The target is a TlpA family protein disulfide reductase from Bacteroidota.

Target sequence: MMTSFFAHVTALLLVAGTSIYPASSPGSSPGAPAPSRAGQPLAPDFHQADPQGKLVQLSALRGQYVLLDFWASWCPPCRAENPILVQAYHRYQGKKFTILSVSLDHNRAAWLKAVQADGLTWPQVSDLKGWDNAAAARYHIEALPQNYLLDPAGHVVGQNLRGAALEQRLAQLLGN

Starting minibinder sequence: MKSYWEVFEEFLAEFNRALDEFAERIAREEGLSPEEKRAFRKKVYQELSEEMYREFDEYWEELERRQ

Predicted structure:
């Protein structure tokens, strides 16, 4: 790993640590309740607004496989994965597959510029609260990117599928 | 040659290790409970995350230029 990066991070952590004193905060409970024990875990439901302000509910997408994608415009590895998501969306749309992307952006203009630049034409939602995004909190998202693959009944059947692993899993489940 | 994703995962692991060490030191110095330490670590991560991602992007670009 780069030595200059570690020196920089160490200096930032020293300064931040002296300036950021933790207020007492309750131990966060896991946000997602344990799903049905008869099968795969049920993904916690939520809704957030799309760029036009229309509420999109995760459970309203049931009936198809859903890749639930947590990302942000300021997340370079998220941006690097987006072309692969675009390819998957076009290959499998119409085969009971869609994507729902939840953005941890706090700047609407940056969010929408990235959506346009990366060609993300599937449902996009955000509450523009960055790391305090309510859906991200419910899913205990602590790093980006993260994703969950949901079956048509809303159960989690994969997580953190990226690159070739995503392509292979979708081919396995959707066939062709 | 390591992939973009392999390099990122290594980078993130090193960042998290440094953050763990920092949070342990502060928790010891300030007498933080385990819950307070976890909250502190999370807050520091969130405060630094955009810069950490920017530093990774620059590091990756430098690696690409050397090839």
């Amino acid at each position: 790993m780069m030595t200059s990066f570690f020196a920089h991070v160490t200096a930032l952590l020293l300064v931040a640590g002296t300036s950021i004193y933790p207020a007492s905060s309750p131990g966060s409970s896991p946000g997602a309740p344990a799903p049905s024990r008869a099968g795969q875990p049920l993904a916690p439901d939520f809704h957030q607004a799309d760029p036009q302000g229309k509420l999109v509910q995760l459970s309203a997408l049931r009936g198809q496989y859903v890749l639930l994608d947590f990302w942000a415009s300021w997340c370079p590895p998220c941006r690097a994965e987006n072309p692969i998501l675009v390819q998957a969306y076009h290959r499998y749309q119409g085969k009971k597959f869609t994507i729902l992307s939840v953005s941890l952006d706090h700047n609407r203009a940056a969010w929408l510029k990235a959506v346009q630049a990366d060609g993300l034409t599937w449902p996009q939602v955000s509450d523009l609260k960055g790391w305090d995004n309510a859906a991200a909190a419910r899913y205990h998202i602590e790093a980006l990117p993260q994703n969950y693959l949901l079956d048509p009944a809303g159960h989690v059947v994969g997580q953190n599928l990226r690159g070739a692993a995503l392509e292979q899993r979708l081919a396995q489940l959707l066939g062709n | 040659m390591k992939s973009y994703w392999e390099v990122f995962e290594e980078f993130l692991a090193e960042f998290n290790r440094a953050l763990d060490e920092f949070a342990e030191r502060i928790a010891r110095e300030e007498g933080l409970s385990p819950e307070e330490k976890r909250a502190f670590r999370k807050k520091v991560y969130q405060e630094l995350s955009e810069e950490m991602y920017r530093e990774f992007d620059e590091y990756w670009e430098e690696l690409e230029r050397r090839q």

All structures and effects on binding described here come from computational prediction, and none has been measured in the laboratory.

## Mutant A39E

Swapping the binder's Ala39 for glutamate decreases predicted affinity relative to the starting sequence, which serves as the first working design. Ala39, in helix 2, has no stable contact with the target, yet with Glu39 the binder can no longer be placed reliably. The contacts do not explain this loss, and alanine stays.

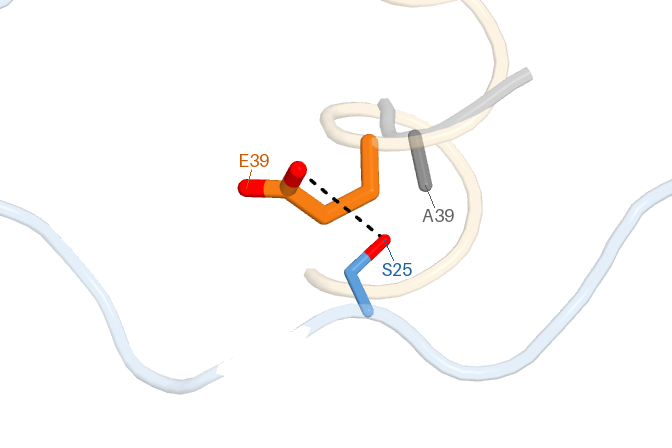
The A39E swap is shown with target Ser25, with the old side chain in gray, the new one in orange and the target in blue. The close-ups each come from a single predicted structure, whose polar contacts are dashed; some don't hold up in repeat predictions, and the text doesn't count them.

## Mutant E50K

Predicted affinity also decreases with E50K. Glu50, in binder helix 2, rests against target Trp74, whereas the lysine mutant has no dependable binding arrangement. The swap reverses the charge and lengthens the side chain, and either change might suit this surface poorly. It is not retained.

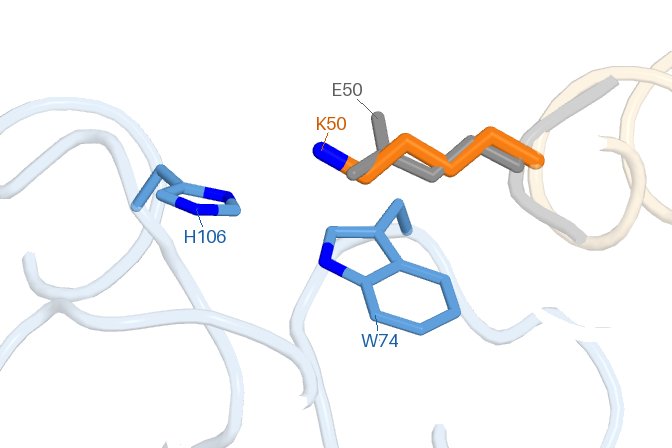
E50K is shown with target Trp74 and His106.

## Mutant E50V

E50V leaves predicted affinity essentially unchanged. Valine lies against target Trp74 as glutamate does, and binder Tyr53 gains a contact with target Leu144. A negative charge therefore seems dispensable here, which suggests that lysine's penalty comes from what it introduces. The working design keeps Glu50.

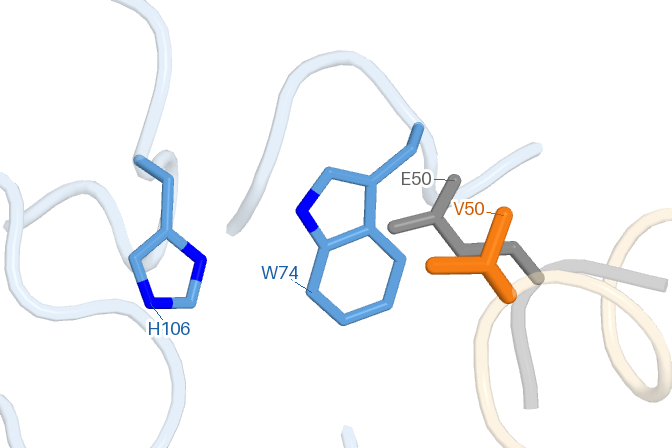
E50V is shown alongside target Trp74 and His106.

## Mutant F8W

With F8W, in binder helix 1, predicted affinity increases. Both phenylalanine and tryptophan sit against target Pro77, and the mutant adds a contact between binder Leu48 and target Leu12. Aromatic faces pair well with proline rings, so the larger indole may cover Pro77 more fully or seat the helices more favorably. Trp8 enters the working design.

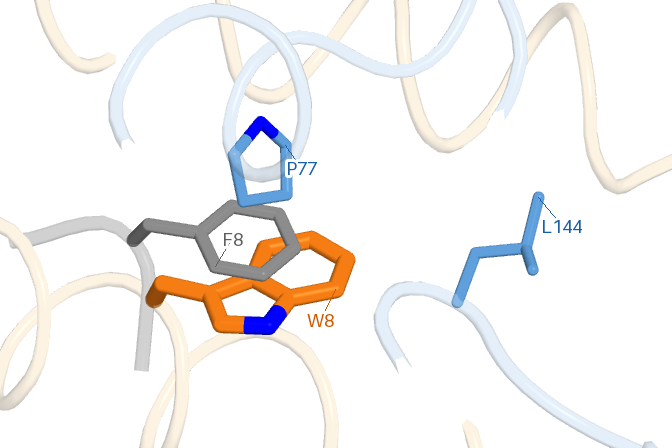
F8W is shown with target Pro77 and Leu144.

## Mutant E55K

The E55K swap makes little difference to predicted affinity. Glu55, in binder helix 2, touches target Phe5 in the working design, while Lys55 finds no lasting partner and the binder shifts on the target. That contact appears either to contribute little or to be offset by the new placement. Glu55 is kept.

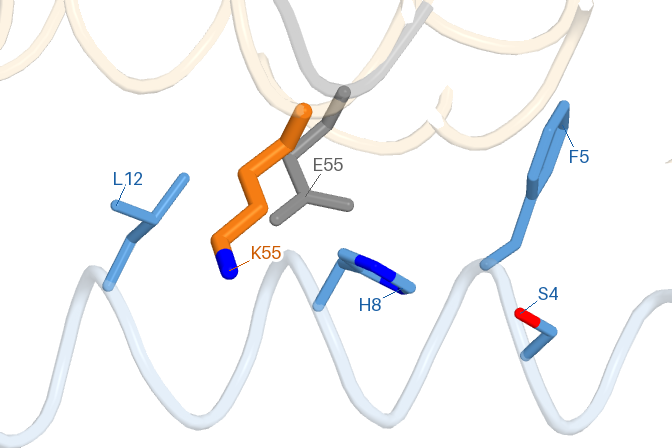
E55K is shown with target Ser4, Phe5, His8 and Leu12.

## Mutant E50R

Introducing E50R decreases predicted affinity. In the current working design, binder Glu50 both touches target Trp74 and forms a hydrogen bond with target His106. Arginine preserves only the Trp74 contact.

The missing bond may contribute, but valine cannot form it either and is tolerated in the starting background. A reading that fits all three swaps is that this site disfavors long, positively charged side chains. Glu50 again remains.

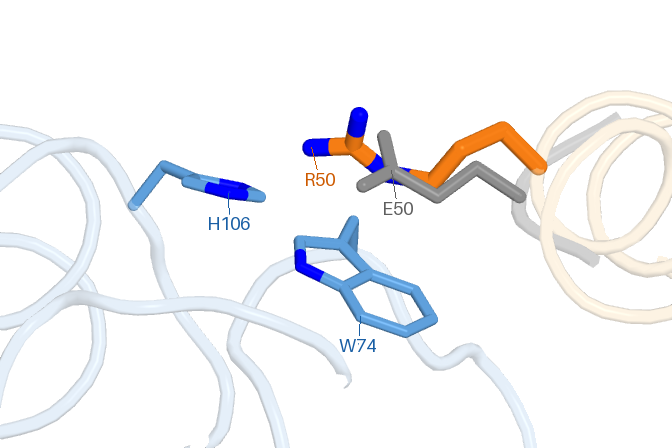
E50R is shown with target Trp74 and His106.

## Mutant Y45V

Predicted affinity decreases sharply with Y45V. Tyr45, in binder helix 2, lies against target Trp131, whereas valine loses this contact and only grazes target Glu142. A new hydrogen bond between binder Gln46 and target Asp132 does not make up the difference. The short, branched side chain probably cannot reach the indole as an aromatic ring does, and valine is also less suited to a helix. The swap is set aside.

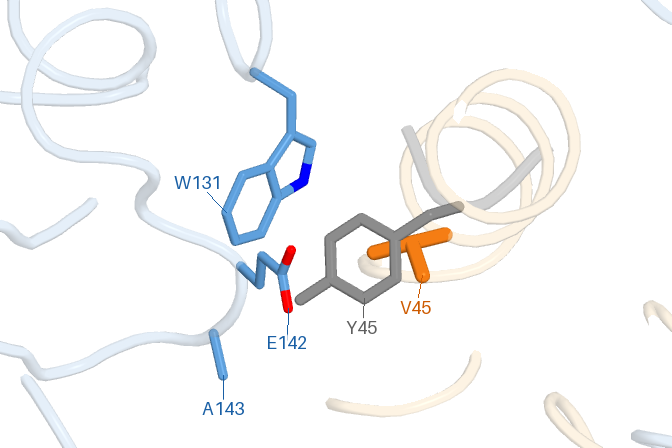
Y45V is shown with target Trp131, Glu142 and Ala143.

## Mutant N16L

For N16L, predicted affinity holds steady. Neither asparagine nor leucine at this position in binder helix 1 engages the target consistently. Added hydrophobic surface presumably offers little when it has no partner to bury itself against, and the working design retains Asn16.

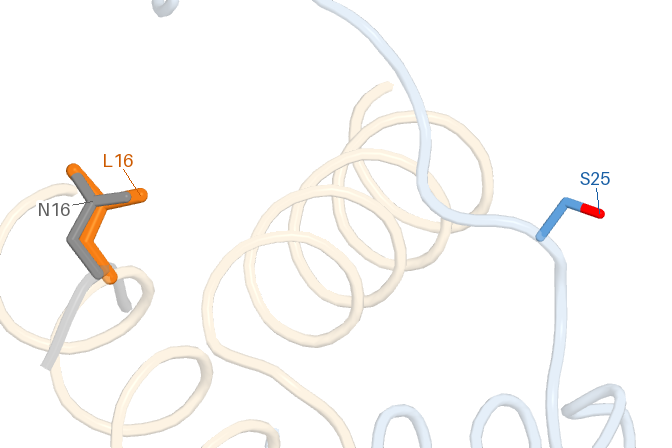
N16L is shown with target Ser25.

## Mutant F22I

The F22I mutant has about the same predicted affinity as the working design. Phe22, in binder helix 1, meets Leu13 on the target's N-terminal helix, and isoleucine maintains that contact. Leucine packs readily with aliphatic and aromatic groups alike, so a ring seems unnecessary at this position. With no gain from the swap, Phe22 stays.

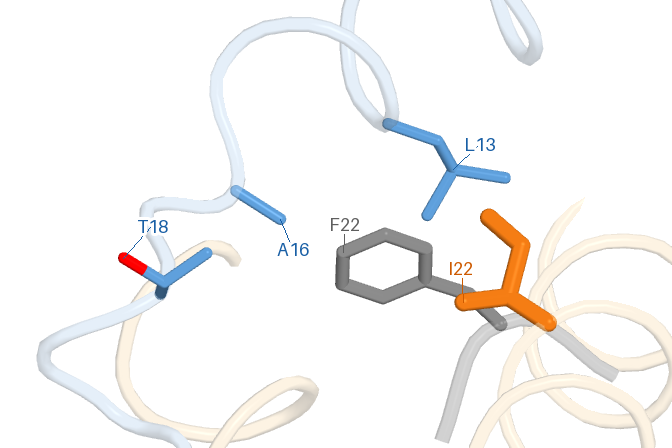
F22I is shown with target Leu13, Ala16 and Thr18.

## Mutant F15L

F15L produces a large decrease in predicted affinity. Phe15, in binder helix 1, contacts target Phe5 and Val9, and the leucine mutant yields no trustworthy model of the complex. Hydrophobic character alone appears insufficient here, in contrast to position 22. The reach and flat face of the phenyl ring may be needed to engage both target residues, so Phe15 is preserved.

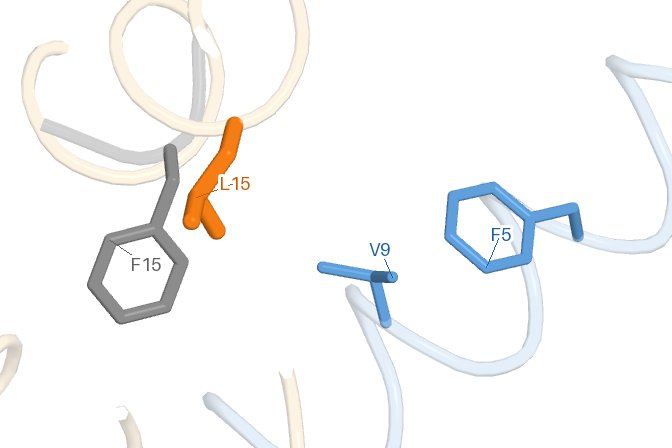
F15L is shown with target Phe5 and Val9.

## Mutant D57M

With D57M, predicted affinity decreases steeply. Asp57, in binder helix 2, sits against target Pro76, but with methionine the binder's position becomes uncertain. The longer side chain may crowd the rigid proline, although there is no reliable structure in which to check this. The swap is not carried forward.

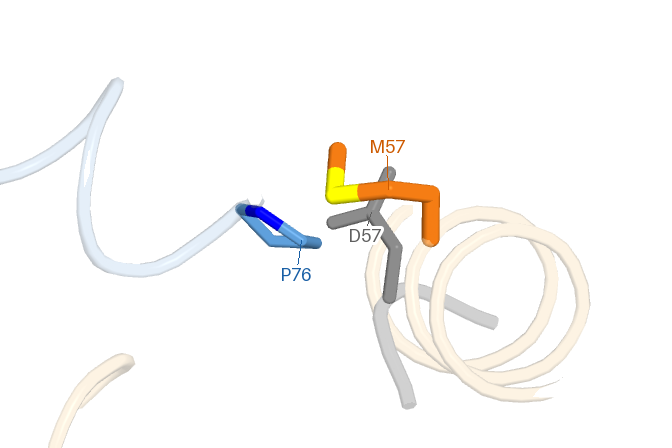
D57M is shown with target Pro76.

## Mutant D57G

The D57G swap increases predicted affinity. Glycine only brushes target Pro76, where aspartate makes fuller contact, and binder Val44 now meets target Ile20.

Taken with the methionine result, this suggests that space beside Pro76 is limited and that removing the side chain lets helix 2 settle more favorably. Glycine usually destabilizes a helix, but that cost seems to be outweighed in the prediction. Gly57 joins Trp8 in the working design.

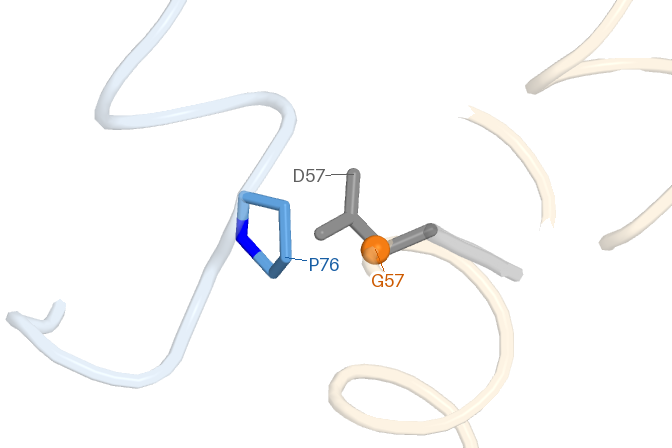
D57G is shown beside target Pro76.

## Mutant Y53Q

A pronounced decrease in predicted affinity follows Y53Q. Tyr53, in binder helix 2, nestles among target Trp74, Cys75, Pro76, Pro77 and Leu144, and forms a hydrogen bond with the Leu144 backbone. The glutamine mutant gives no convincing bound arrangement. Glutamine can form hydrogen bonds, but it lacks the broad, rigid ring that probably fills this site while holding the hydroxyl in position. Tyr53 is retained.

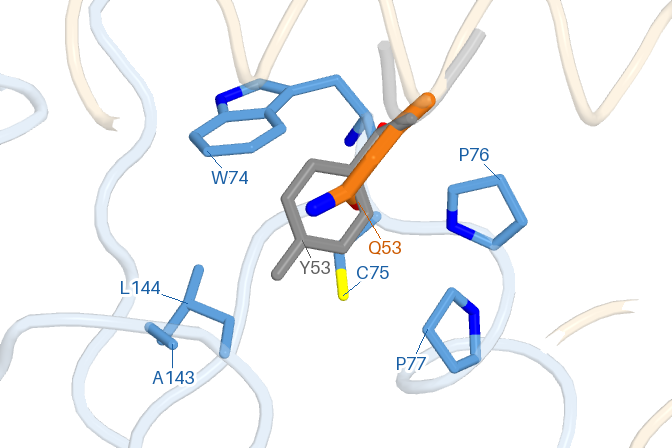
Y53Q is shown with target Trp74, Cys75, Pro76, Pro77, Ala143 and Leu144.

## Mutant E30Y

Predicted affinity is largely unaffected by E30Y. Glu30, at the end of binder helix 1, touches target Tyr21 and forms a hydrogen bond with it. Tyr30 keeps the contact without the bond. Either that bond is worth little or packing between the rings replaces it, and the working design keeps Glu30.

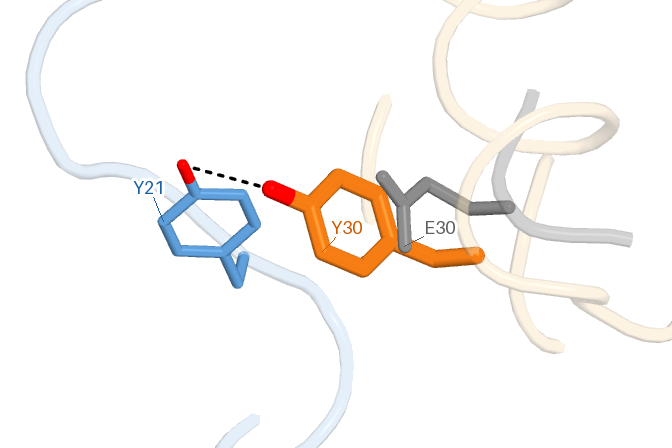
E30Y is shown with target Tyr21.

## Mutant A18E

A18E brings no appreciable change in predicted affinity. Ala18, in binder helix 1, lightly touches target Val9 and Leu13, while glutamate just reaches target Phe6. Elsewhere, binder Phe15, Phe40 and Val44 lose their contacts with target Val9, Pro22 and Ile20, respectively. These losses might be expected to carry a cost, so the contacts do not account for the neutral outcome. Ala18 stays.

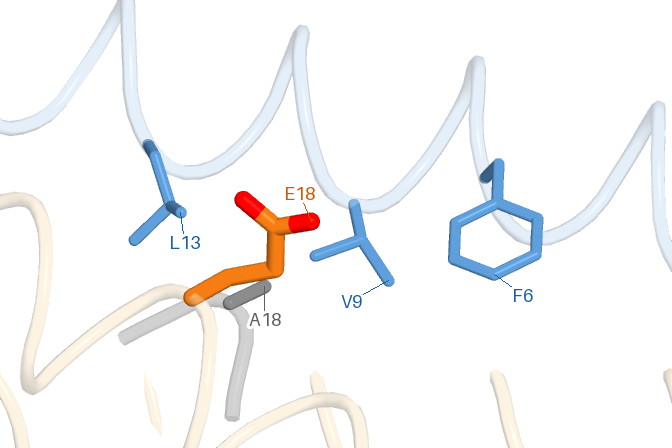
A18E is shown with target Phe6, Val9 and Leu13.

## Mutant Y45F

Predicted affinity increases with Y45F. Phenylalanine keeps the contact that tyrosine makes with target Trp131 and adds one with target Ala143, although binder Leu48 parts from target Ala16. Alongside the valine result, this points to the ring as the useful part of the side chain. Removing the polar hydroxyl may let it sit more comfortably by the alanine methyl group. The swap is adopted.

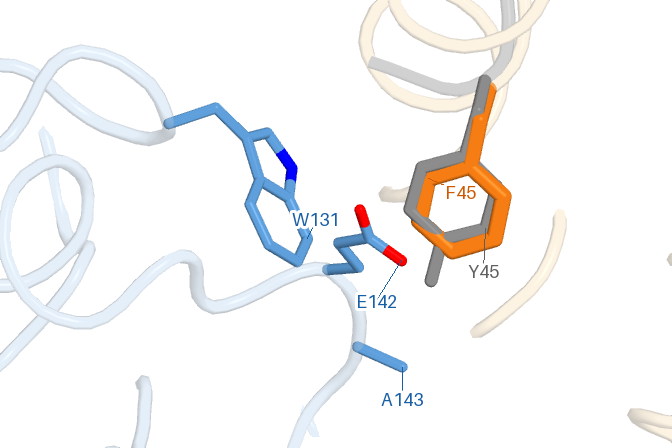
Y45F is shown with target Trp131, Glu142 and Ala143.

## The resulting design

The best design in the series carries F8W/Y45F/D57G. Its predicted affinity is far higher than that of the starting sequence, and its interface is modelled with confidence.

Final sequence: MKSYWEVWEEFLAEFNRALDEFAERIAREEGLSPEEKRAFRKKVFQELSEEMYREFGEYWEELERRQ

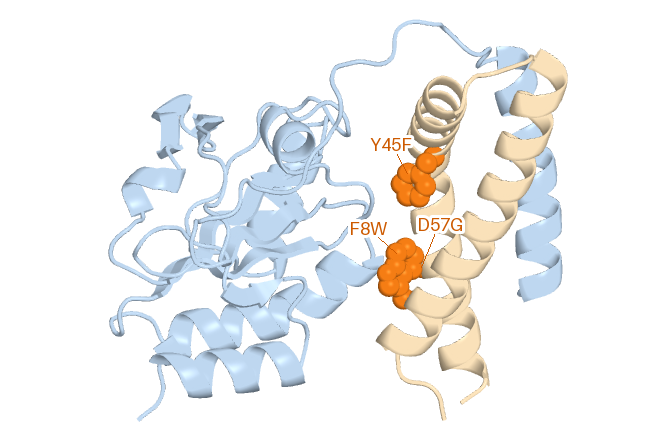
The whole final complex is shown with the target in pale blue, the binder in pale orange and the side chains that differ from the start as orange spheres.

## What the predictions favor

The predictions favor a binder that presents aromatic rings to the target's prolines and hydrophobic surfaces. On binder helix 2, position 53 calls for tyrosine, which lies against the target segment from Trp74 to Pro77 and bonds to the backbone of target Leu144. Position 45 does best with phenylalanine, against target Trp131 and Ala143. On binder helix 1, tryptophan is preferred at position 8, over target Pro77, and phenylalanine at position 15, against target Phe5 and Val9.

Binder position 57, beside target Pro76, favors minimal bulk, with glycine the best of the residues compared. Position 50, by target Trp74 and His106, accepts glutamate or valine. Binder positions 16, 18, 22, 30 and 55 each tolerate the one swap examined there, without benefit.

The changes to avoid are smaller, nonaromatic replacements for the rings at binder positions 15, 45 and 53, a long side chain such as methionine at 57, lysine or arginine at 50, and glutamate at 39.